Designing a nanobody against an RsmD family RNA methyltransferase

A surface that mixes charged and oily groups poses an awkward problem: a binder must cover the nonpolar side chains without leaving their charged neighbors stripped of water and unpaired. This site on the RsmD family RNA methyltransferase of Tistrella mobilis is such a surface, with leucines among arginines on a strand and acidic residues in the loops nearby. Structures and binding changes alike are computed here, not measured in the lab.

Target sequence: MPRIVGGRHRGRALQAPEGRAVIRPTSERAREALFDILGHRDLRGDGEAAVRDRHVADLCCGIGALGLEALSRGAASAVFIDRDRGSLAIARANAEKLGEARNCRFASADLSRPETVTAALRNDRLFDLVLLDPPYDAPAVAEAILAGLLRSGRLASPALVTVELARGTDIVVPDALRLLDRRRYGKADLLIFGHEVPGGDEGPDTAD

Starting nanobody: EVQLVESGGGLVQAGGSLRLSCVASGITIKGKQMAWYRQPPGNERDWVATINRWGPVYADSVKGRFTVSRDNAKNTLYLQMNSLEPEDTATYYCWDSRNKIWGQGTLVTVSS

Structure prediction before any mutation:
């Protein structure tokens, strides 16, 4: 039974699919680790909080664990997108139980193609933080989402994008996204990217 | 066509150093995202380090001991490994995510 790990809803249980439904929820340990990193480092480079008062997107959201965790920790809003309408119904029910529904939007979309991702986000406000937990067996979905997200123009400046992948998995990353950190937690790697974060354009590749 | 060839592996005592090389052909590596991974015997492949136009990022297990760099004139990616420990024993691979190309790997064995 997944639970909110921190913030104002700490310890609250989230509804999950009945029986042995094949939905991989983000583990509580990985989610705790991710939000600890987000809470304790100046990843944005501007001294502003990564989660508090931020506008969040939870893409491939499942039952909403990531986006609801962000809301519990003070995010201003969260958009939840998944192709599976059953998962979205659960995510909506979870948001309602936590009293967060007013700050949430839910949409069904196929995130496996960049153009569909772009269309799903086109009319949203800018996002400061995007949380992405794609299927472990389909890392190409992560690639499509990153490409479509950039094309949508919906990333703020600066913004953070997080991706959970199976341990040792690699993906093609657009040049506009800077890898800031990558950490292993069990069978997962947590990747954190920056969009238009402060930082030098020079690195070791200029040393001869 | 596109090829990555690792070299520089071998047997080294704990506390020692090695420099691995990855020579690229068919692509230009300057300014592009390149990575090092390693696969310990009988274990899953792990990320070691990534270098892109903003500089390097390292796994916690190697930070402060390993340095990734590249020589653009030689189109070669390097991994300088210092203060080696037996847990660093693995086959090391370089990776180009754009073309989804791995090298063949180079074995590093660290003995105590």
């Amino acid at each position: 039974m997944p639970r909110i790990v921190g913030g104002r809803h700490r310890g609250r249980a989230l509804q999950a699919p009945e029986g042995r439904a094949v939905i991989r929820p983000t583990s509580e340990r990985a989610r705790e680790a991710l939000f600890d990193i987000l809470g304790h480092r100046d990843l944005r480079g501007d001294g502003e909080a990564a989660v508090r008062d931020r506008h969040v997107a939870d893409l491939c959201c499942g039952i909403g664990a990531l986006g609801l965790e962000a809301l519990s920790r003070g995010a201003a809003s969260a958009v939840f997108i998944d192709r599976d309408r059953g998962s979205l119904a659960i995510a909506r029910a979870n948001a309602e139980k936590l009293g967060e529904a007013r700050n949430c939007r839910f949409a069904s979309a196929d995130l496996s193609r960049p153009e569909t991702v772009t269309a799903a986000l086109r009319n949203d406000r800018l996002f400061d933080l995007v949380l992405l937990d794609p299927p472990y067996d389909a890392p190409a979905v992560a690639e499509a989402i990153l490409a479509g997200l950039l094309r949508s123009g919906r990333l703020a400046s600066p913004a953070l994008v997080t991706v959970e992948l199976a341990r040792g998995t690699d993906i093609v990353v657009p040049d506009a996204l800077r890898l800031l950190d990558r950490r292993r937690y069990g069978k997962a790697d947590l990747l954190i990217f920056g969009h238009e974060v402060p930082g030098g354009d020079e690195g070791p590749d200029t040393a001869d | 066509e596109v090829q990555l060839v690792e070299s520089g592996g071998g047997l080294v005592q704990a506390g020692g150093s090695l420099r691995l090389s990855c020579v690229a052909s068919g692509i230009t590596i300057k300014g592009k995202q390149m990575a090092w991974y390693r696969q310990p015997p009988g274990n899953e492949r792990d990320w070691v380090a990534t270098i892109n136009r903003w500089g390097p990022v390292y796994a916690d297990s190697v930070k402060g001991r390993f340095t990734v760099s590249r020589d653009n004139a030689k189109n070669t990616l390097y991994l300088q490994m210092n203060s080696l420990e037996p847990e660093d024993t693995a086959t090391y691979y370089c990776w180009d995510s754009r073309n989804k190309i791995w090298g063949q790997g180079t074995l590093v064995t660290v003995s105590s």

Numbering runs sequentially along each chain, not by an antibody scheme. At the start, the nanobody's framework residues E44, D46 and D60 pair with target arginines, its CDR2 loop covers target R178 and L179, and its CDR3 loop meets target E143, D170 and V172. Each trial alters the best design so far, called the parent.

Trial 1 makes I51G in CDR2, and predicted binding is weaker. I51 only grazes target D205, yet with glycine the nanobody cannot be placed reliably. The isoleucine may support the loop's shape.

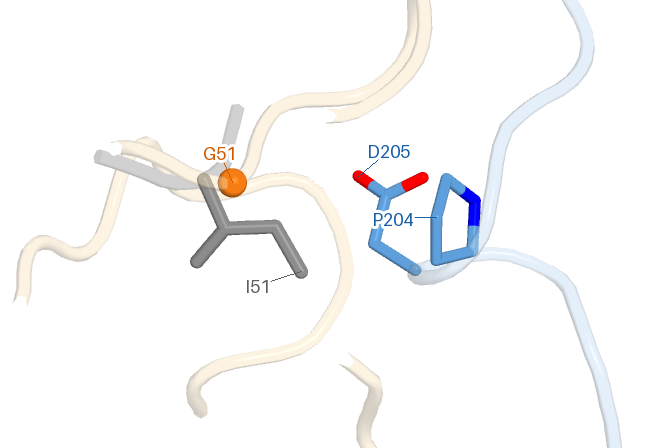
I51G near target P204 and D205, with the old side chain gray, the new one orange and target residues blue. Here and below, any dashes link polar atoms that lie close in one sampled model; a bond that most other predictions lack is treated as absent in the text.

In trial 2, the G55Q and S97P variant's modelled binding roughly parallels the parent's. Q55 gains a backbone hydrogen bond to target D201, P97 keeps only light contacts, and binder Q33 bonds to the backbone of target I171 and V173. The extra bonds bring no clear benefit, so the parent stays.

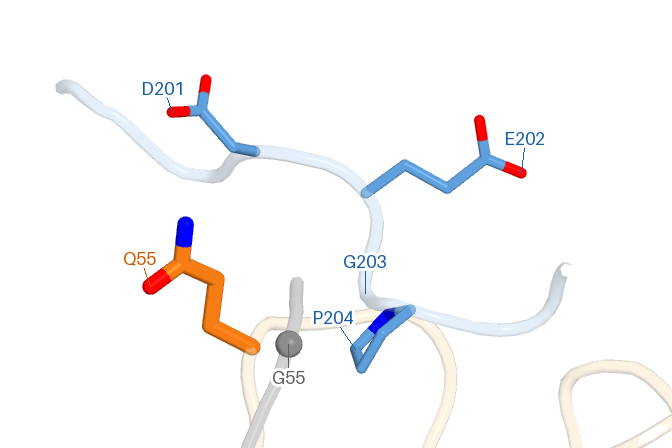
G55Q beside target D201 through P204.

After S97Y, trial 3 shows a large predicted loss in affinity. The small CDR3 serine brushes target D170, I171 and V172, whereas tyrosine leaves no dependable binding arrangement. Its ring may not fit.

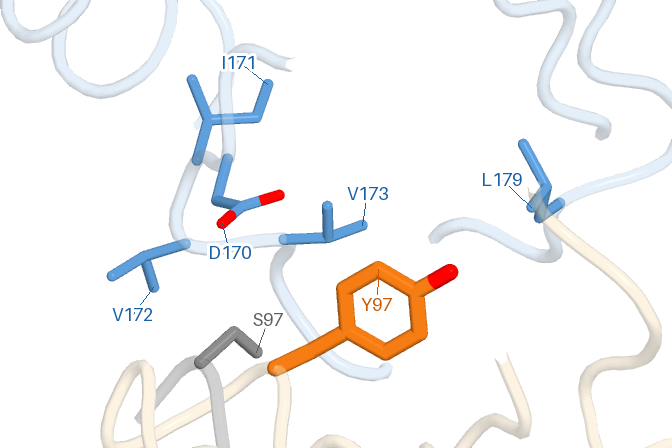
S97Y with target D170 through V173 and L179.

Trial 4 combines G31N and R53E, and computed binding is much weaker. Both original residues lie near target D205, with R53 also skimming target D175, D201 and E202. The variant's placement is uncertain, but a glutamate among these acids would plausibly be repelled.

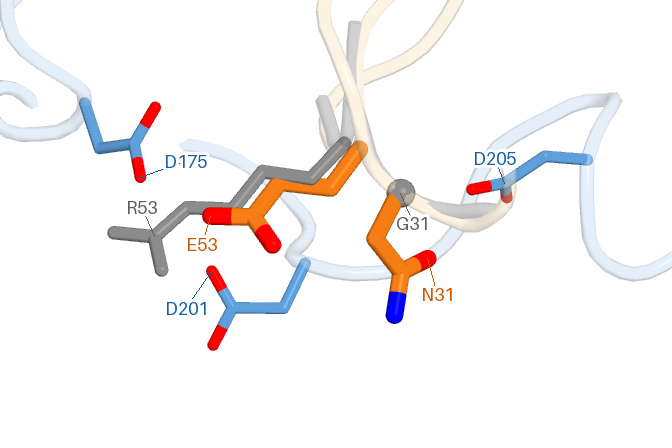
G31N and R53E, laid onto the parent's pose, near target D175, D201 and D205.

The P56T variant of trial 5 is predicted to roughly match the parent. Neither side chain holds a steady target contact, and binder R70 and N72 lose contacts with target D205 at little apparent cost. The substitution is not kept.

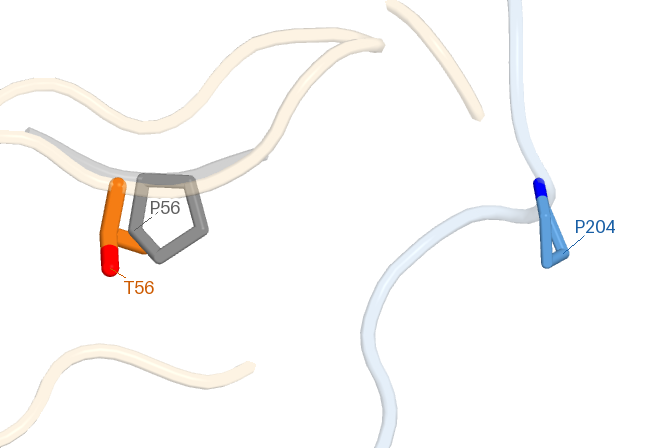
P56T near target P204.

After S97L in trial 6, expect a loss in affinity. Unlike serine, leucine rests against target V173 and forms a backbone hydrogen bond with it. However, the nanobody shifts and its Y37 loses target G168 and D170, suggesting that the added bulk displaces useful contacts.

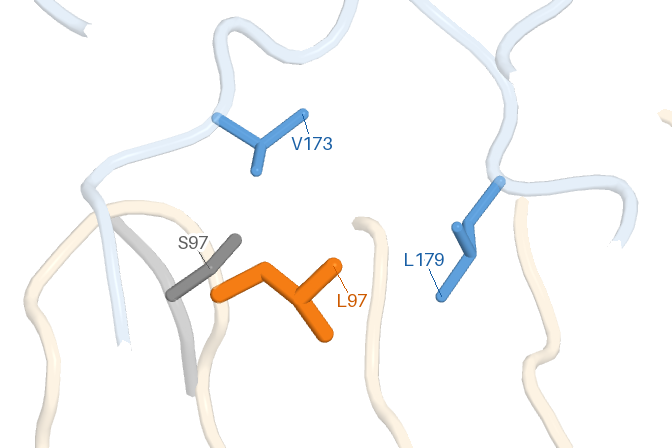
S97L with target V173 and L179, the parent laid onto the new pose.

With T50I in trial 7, predicted binding is much weaker. T50 sits against target L179, and the variant finds no convincing pose. Isoleucine seems a natural partner for leucine, but threonine's smaller size or hydroxyl may matter more.

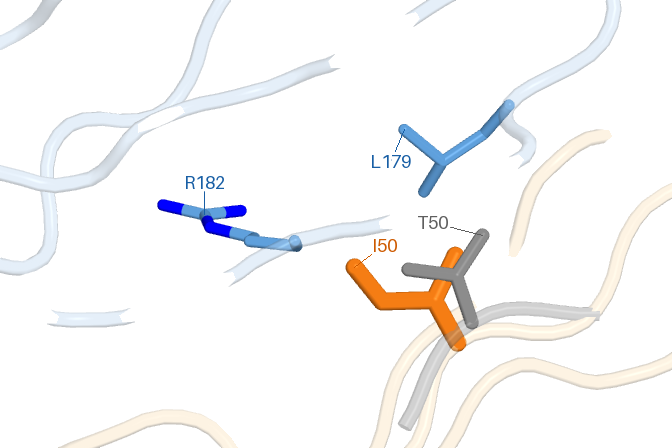
T50I beside target L179 and R182.

Trial 8 tests G31N alone, and modelled binding about equals the parent's. Asparagine grazes target D205 just as glycine does, and is not carried forward. This points to R53E as the likely cause of the loss in trial 4.

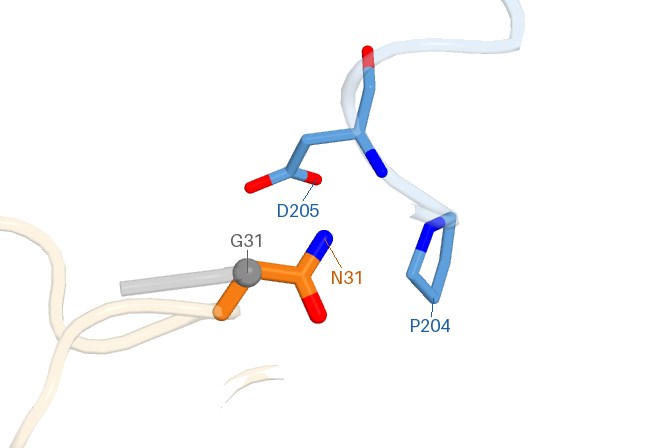
G31N near target P204 and D205.

After K100M, trial 9 shows a large computed drop in affinity. K100 forms a salt bridge with target E143 and lies against target V172, while the variant has no reliable placement. Methionine is similarly long but neutral, so the charge probably matters.

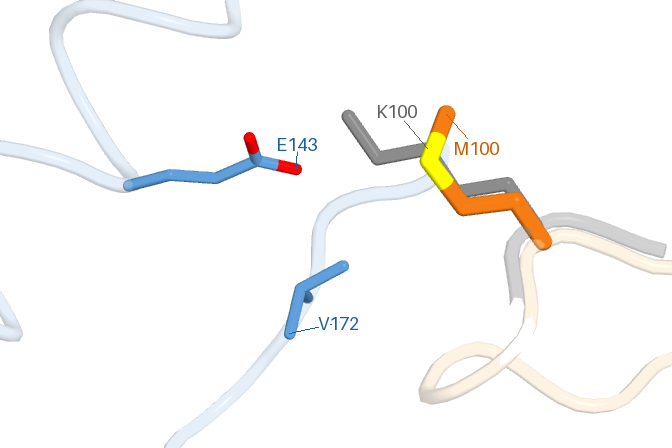
K100M with target E143 and V172.

Trial 10 pairs V57F with S97W, and expected binding is much weaker. Large rings replace a valine touching target L179 and a serine skimming target D170 through V172, and no trustworthy pose emerges. Either could cause crowding.

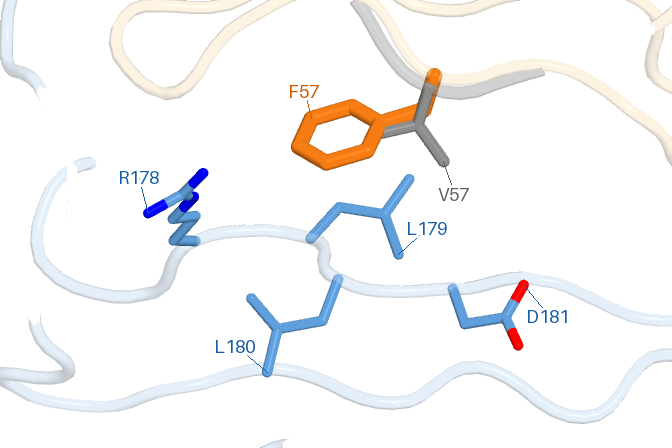
V57F, laid onto the parent's pose, beside target R178 through D181.

In trial 11, the W95F and R98S variant is predicted to outperform the parent. F95 gives up tryptophan's hydrogen bond to target D170 but still leans on it, and S98 grazes target V172 as arginine did. These contacts do not explain the gain, and neither substitution can take sole credit. Both enter the new parent.

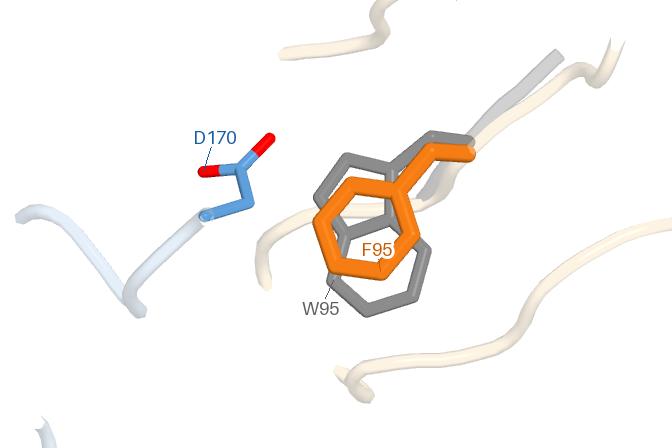
W95F beside target D170.

After R53N, trial 12 shows a predicted gain in affinity. In the parent, R53 bonds to the backbone of target D175 and G203 and touches target T206; N53 instead rests on target P204. The nanobody shifts, losing some polar contacts, including its K30 salt bridge to target D208. In exchange, binder Q33 bonds to the backbone of target L177 and L179, and binder W47 meets that same L179. A closer hold on the strand may outweigh the losses, and this variant becomes the parent.

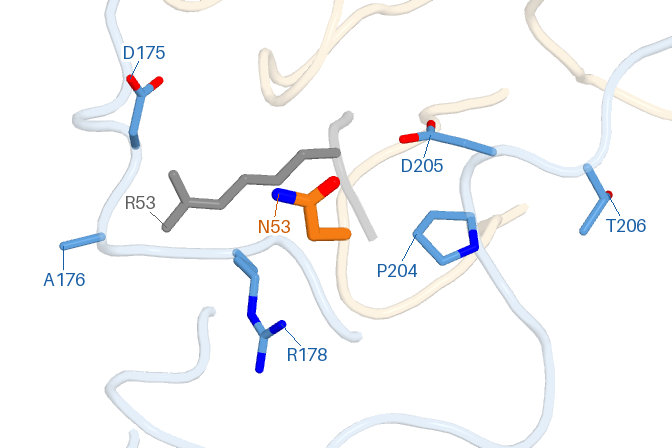
R53N among target D175, R178, P204 and T206.

Trial 13 makes N53R and G55N, and modelled binding is weaker. N55 gains a hydrogen bond to target R178, but R53 trades the packing against target P204 for glancing contacts. Binder Q33 and W47 also let go of target L179, consistent with that residue's importance, although the two substitutions' effects cannot be separated.

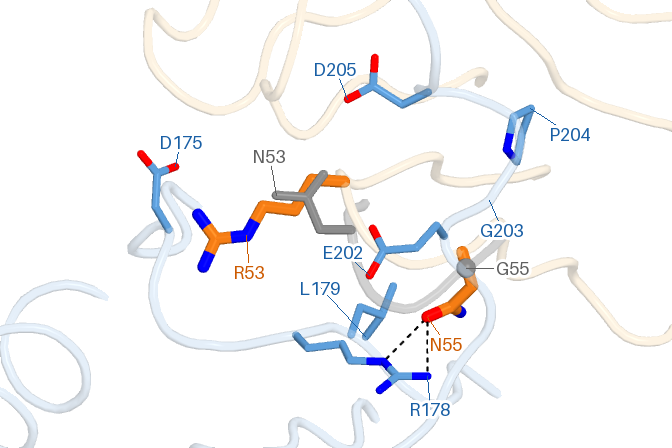
N53R and G55N with target D175, R178, L179 and P204.

The G31P and K100Y variant of trial 14 is predicted to fall far short of the parent. P31 loses a faint contact with target D175. Y100 covers target D170 through V172 but forfeits the salt bridge to target E143. That echoes K100M, though proline may contribute.

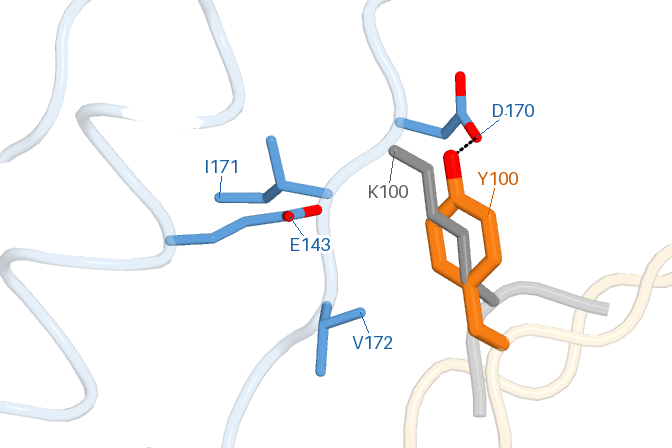
K100Y with target E143 and D170 through V172.

After S97F in trial 15, expect a large loss in affinity. Serine already makes a backbone hydrogen bond to target V173 in this parent. Phenylalanine keeps it and adds packing against target V173 and L179, but binder T50 and N52 lose that leucine, and binder D46 loses its salt bridge to target R167. Again, bulk here appears to disrupt contacts elsewhere.

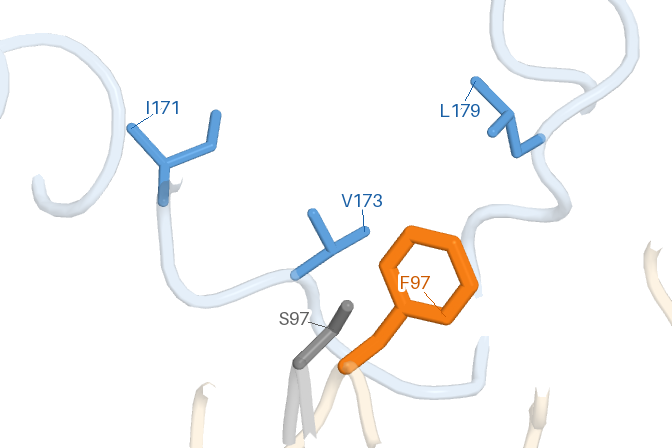
S97F among target I171, V173 and L179.

With W54S in trial 16, computed binding is much weaker. Tryptophan spreads across target R178, L180, G199 and G200, whereas serine offers only a hydrogen bond to the arginine. New salt bridges elsewhere apparently cannot replace the ring's broad coverage.

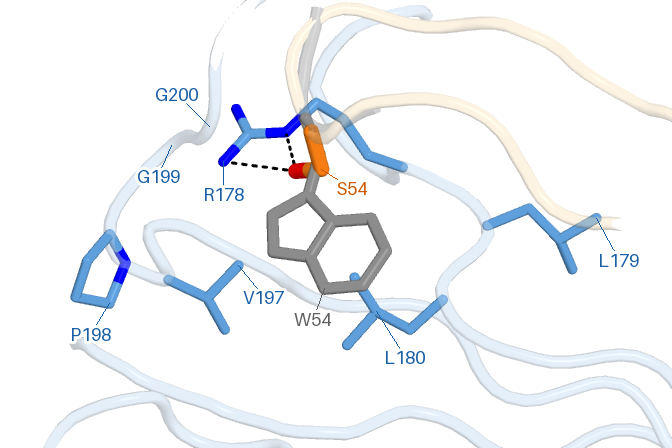
W54S with target R178, L180, G199 and G200.

In trial 17, the F95V variant's predicted binding surpasses the parent's. Valine only brushes target D170, where phenylalanine pressed against it, and binder R45 gains a hydrogen bond to the backbone of target G168. Less bulk may let the framework settle closer. F95V is carried forward.

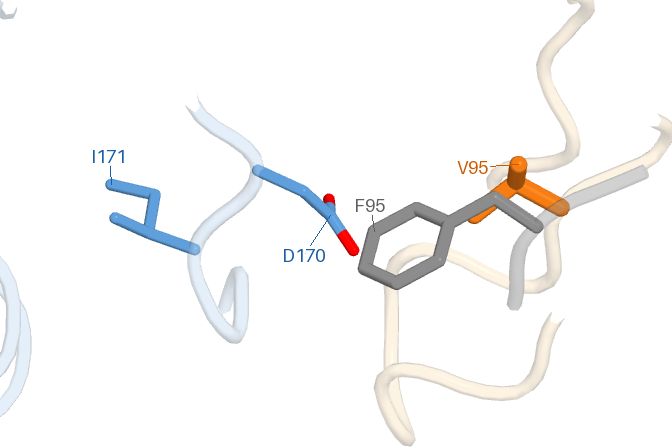
F95V beside target D170 and I171.

After T50I and P56N, trial 18 shows a large modelled loss in affinity. I50 still touches target L179, while N56 swaps proline's packing against target G203 for a hydrogen bond to target D205. The contacts do not explain so large a drop, but trial 7 makes T50I a suspect.

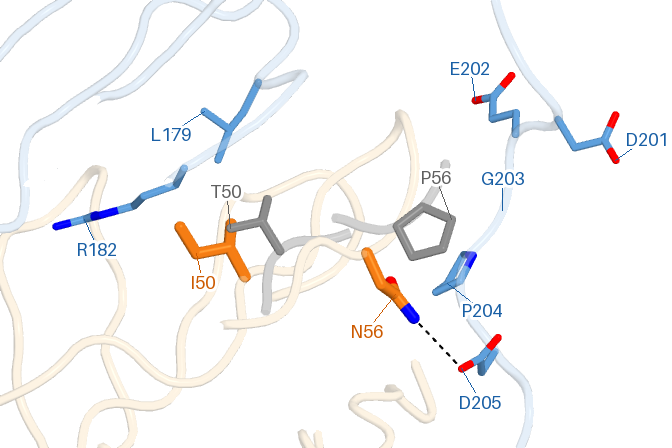
T50I and P56N with target L179, R182, G203 and D205.

The best design overall comes from trial 17. It carries R53N, W95V and R98S relative to the start, and is predicted to bind far better, with a confidently modelled interface.

Final nanobody: EVQLVESGGGLVQAGGSLRLSCVASGITIKGKQMAWYRQPPGNERDWVATINNWGPVYADSVKGRFTVSRDNAKNTLYLQMNSLEPEDTATYYCVDSSNKIWGQGTLVTVSS

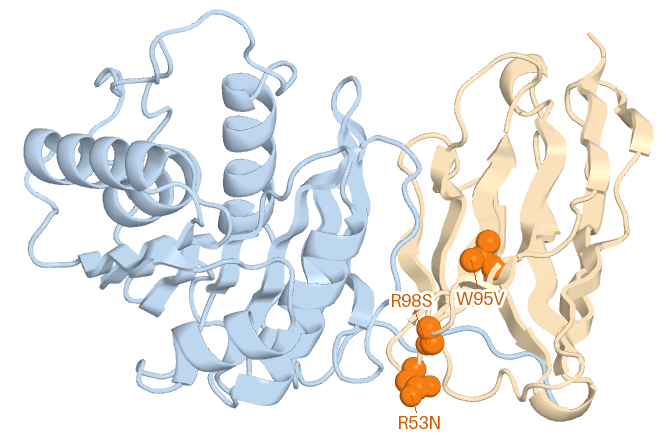
The final complex, with the target pale blue, the binder pale orange and side chains that differ from the start as orange spheres.

The predictions favor a binder that covers the target's strand and pairs the charges around it. Binder position 54 wants a broad side chain such as tryptophan over target R178, and position 100 a lysine that reaches target E143. Binder W47 and T50 cover target L179, while binder Q33 and N52 bond to its backbone. The framework acids D46 and D60 pair with target R167, R184 and R183, though no trial tests them.

Elsewhere the predictions favor modest side chains on the binder: neutral asparagine at 53, valine at 95 and serine at 97. They argue against bulk at 97, isoleucine at 50, glycine at 51 and probably an acid at 53. An added local contact is worth little here if it costs the binder its hold on the strand or a key salt bridge.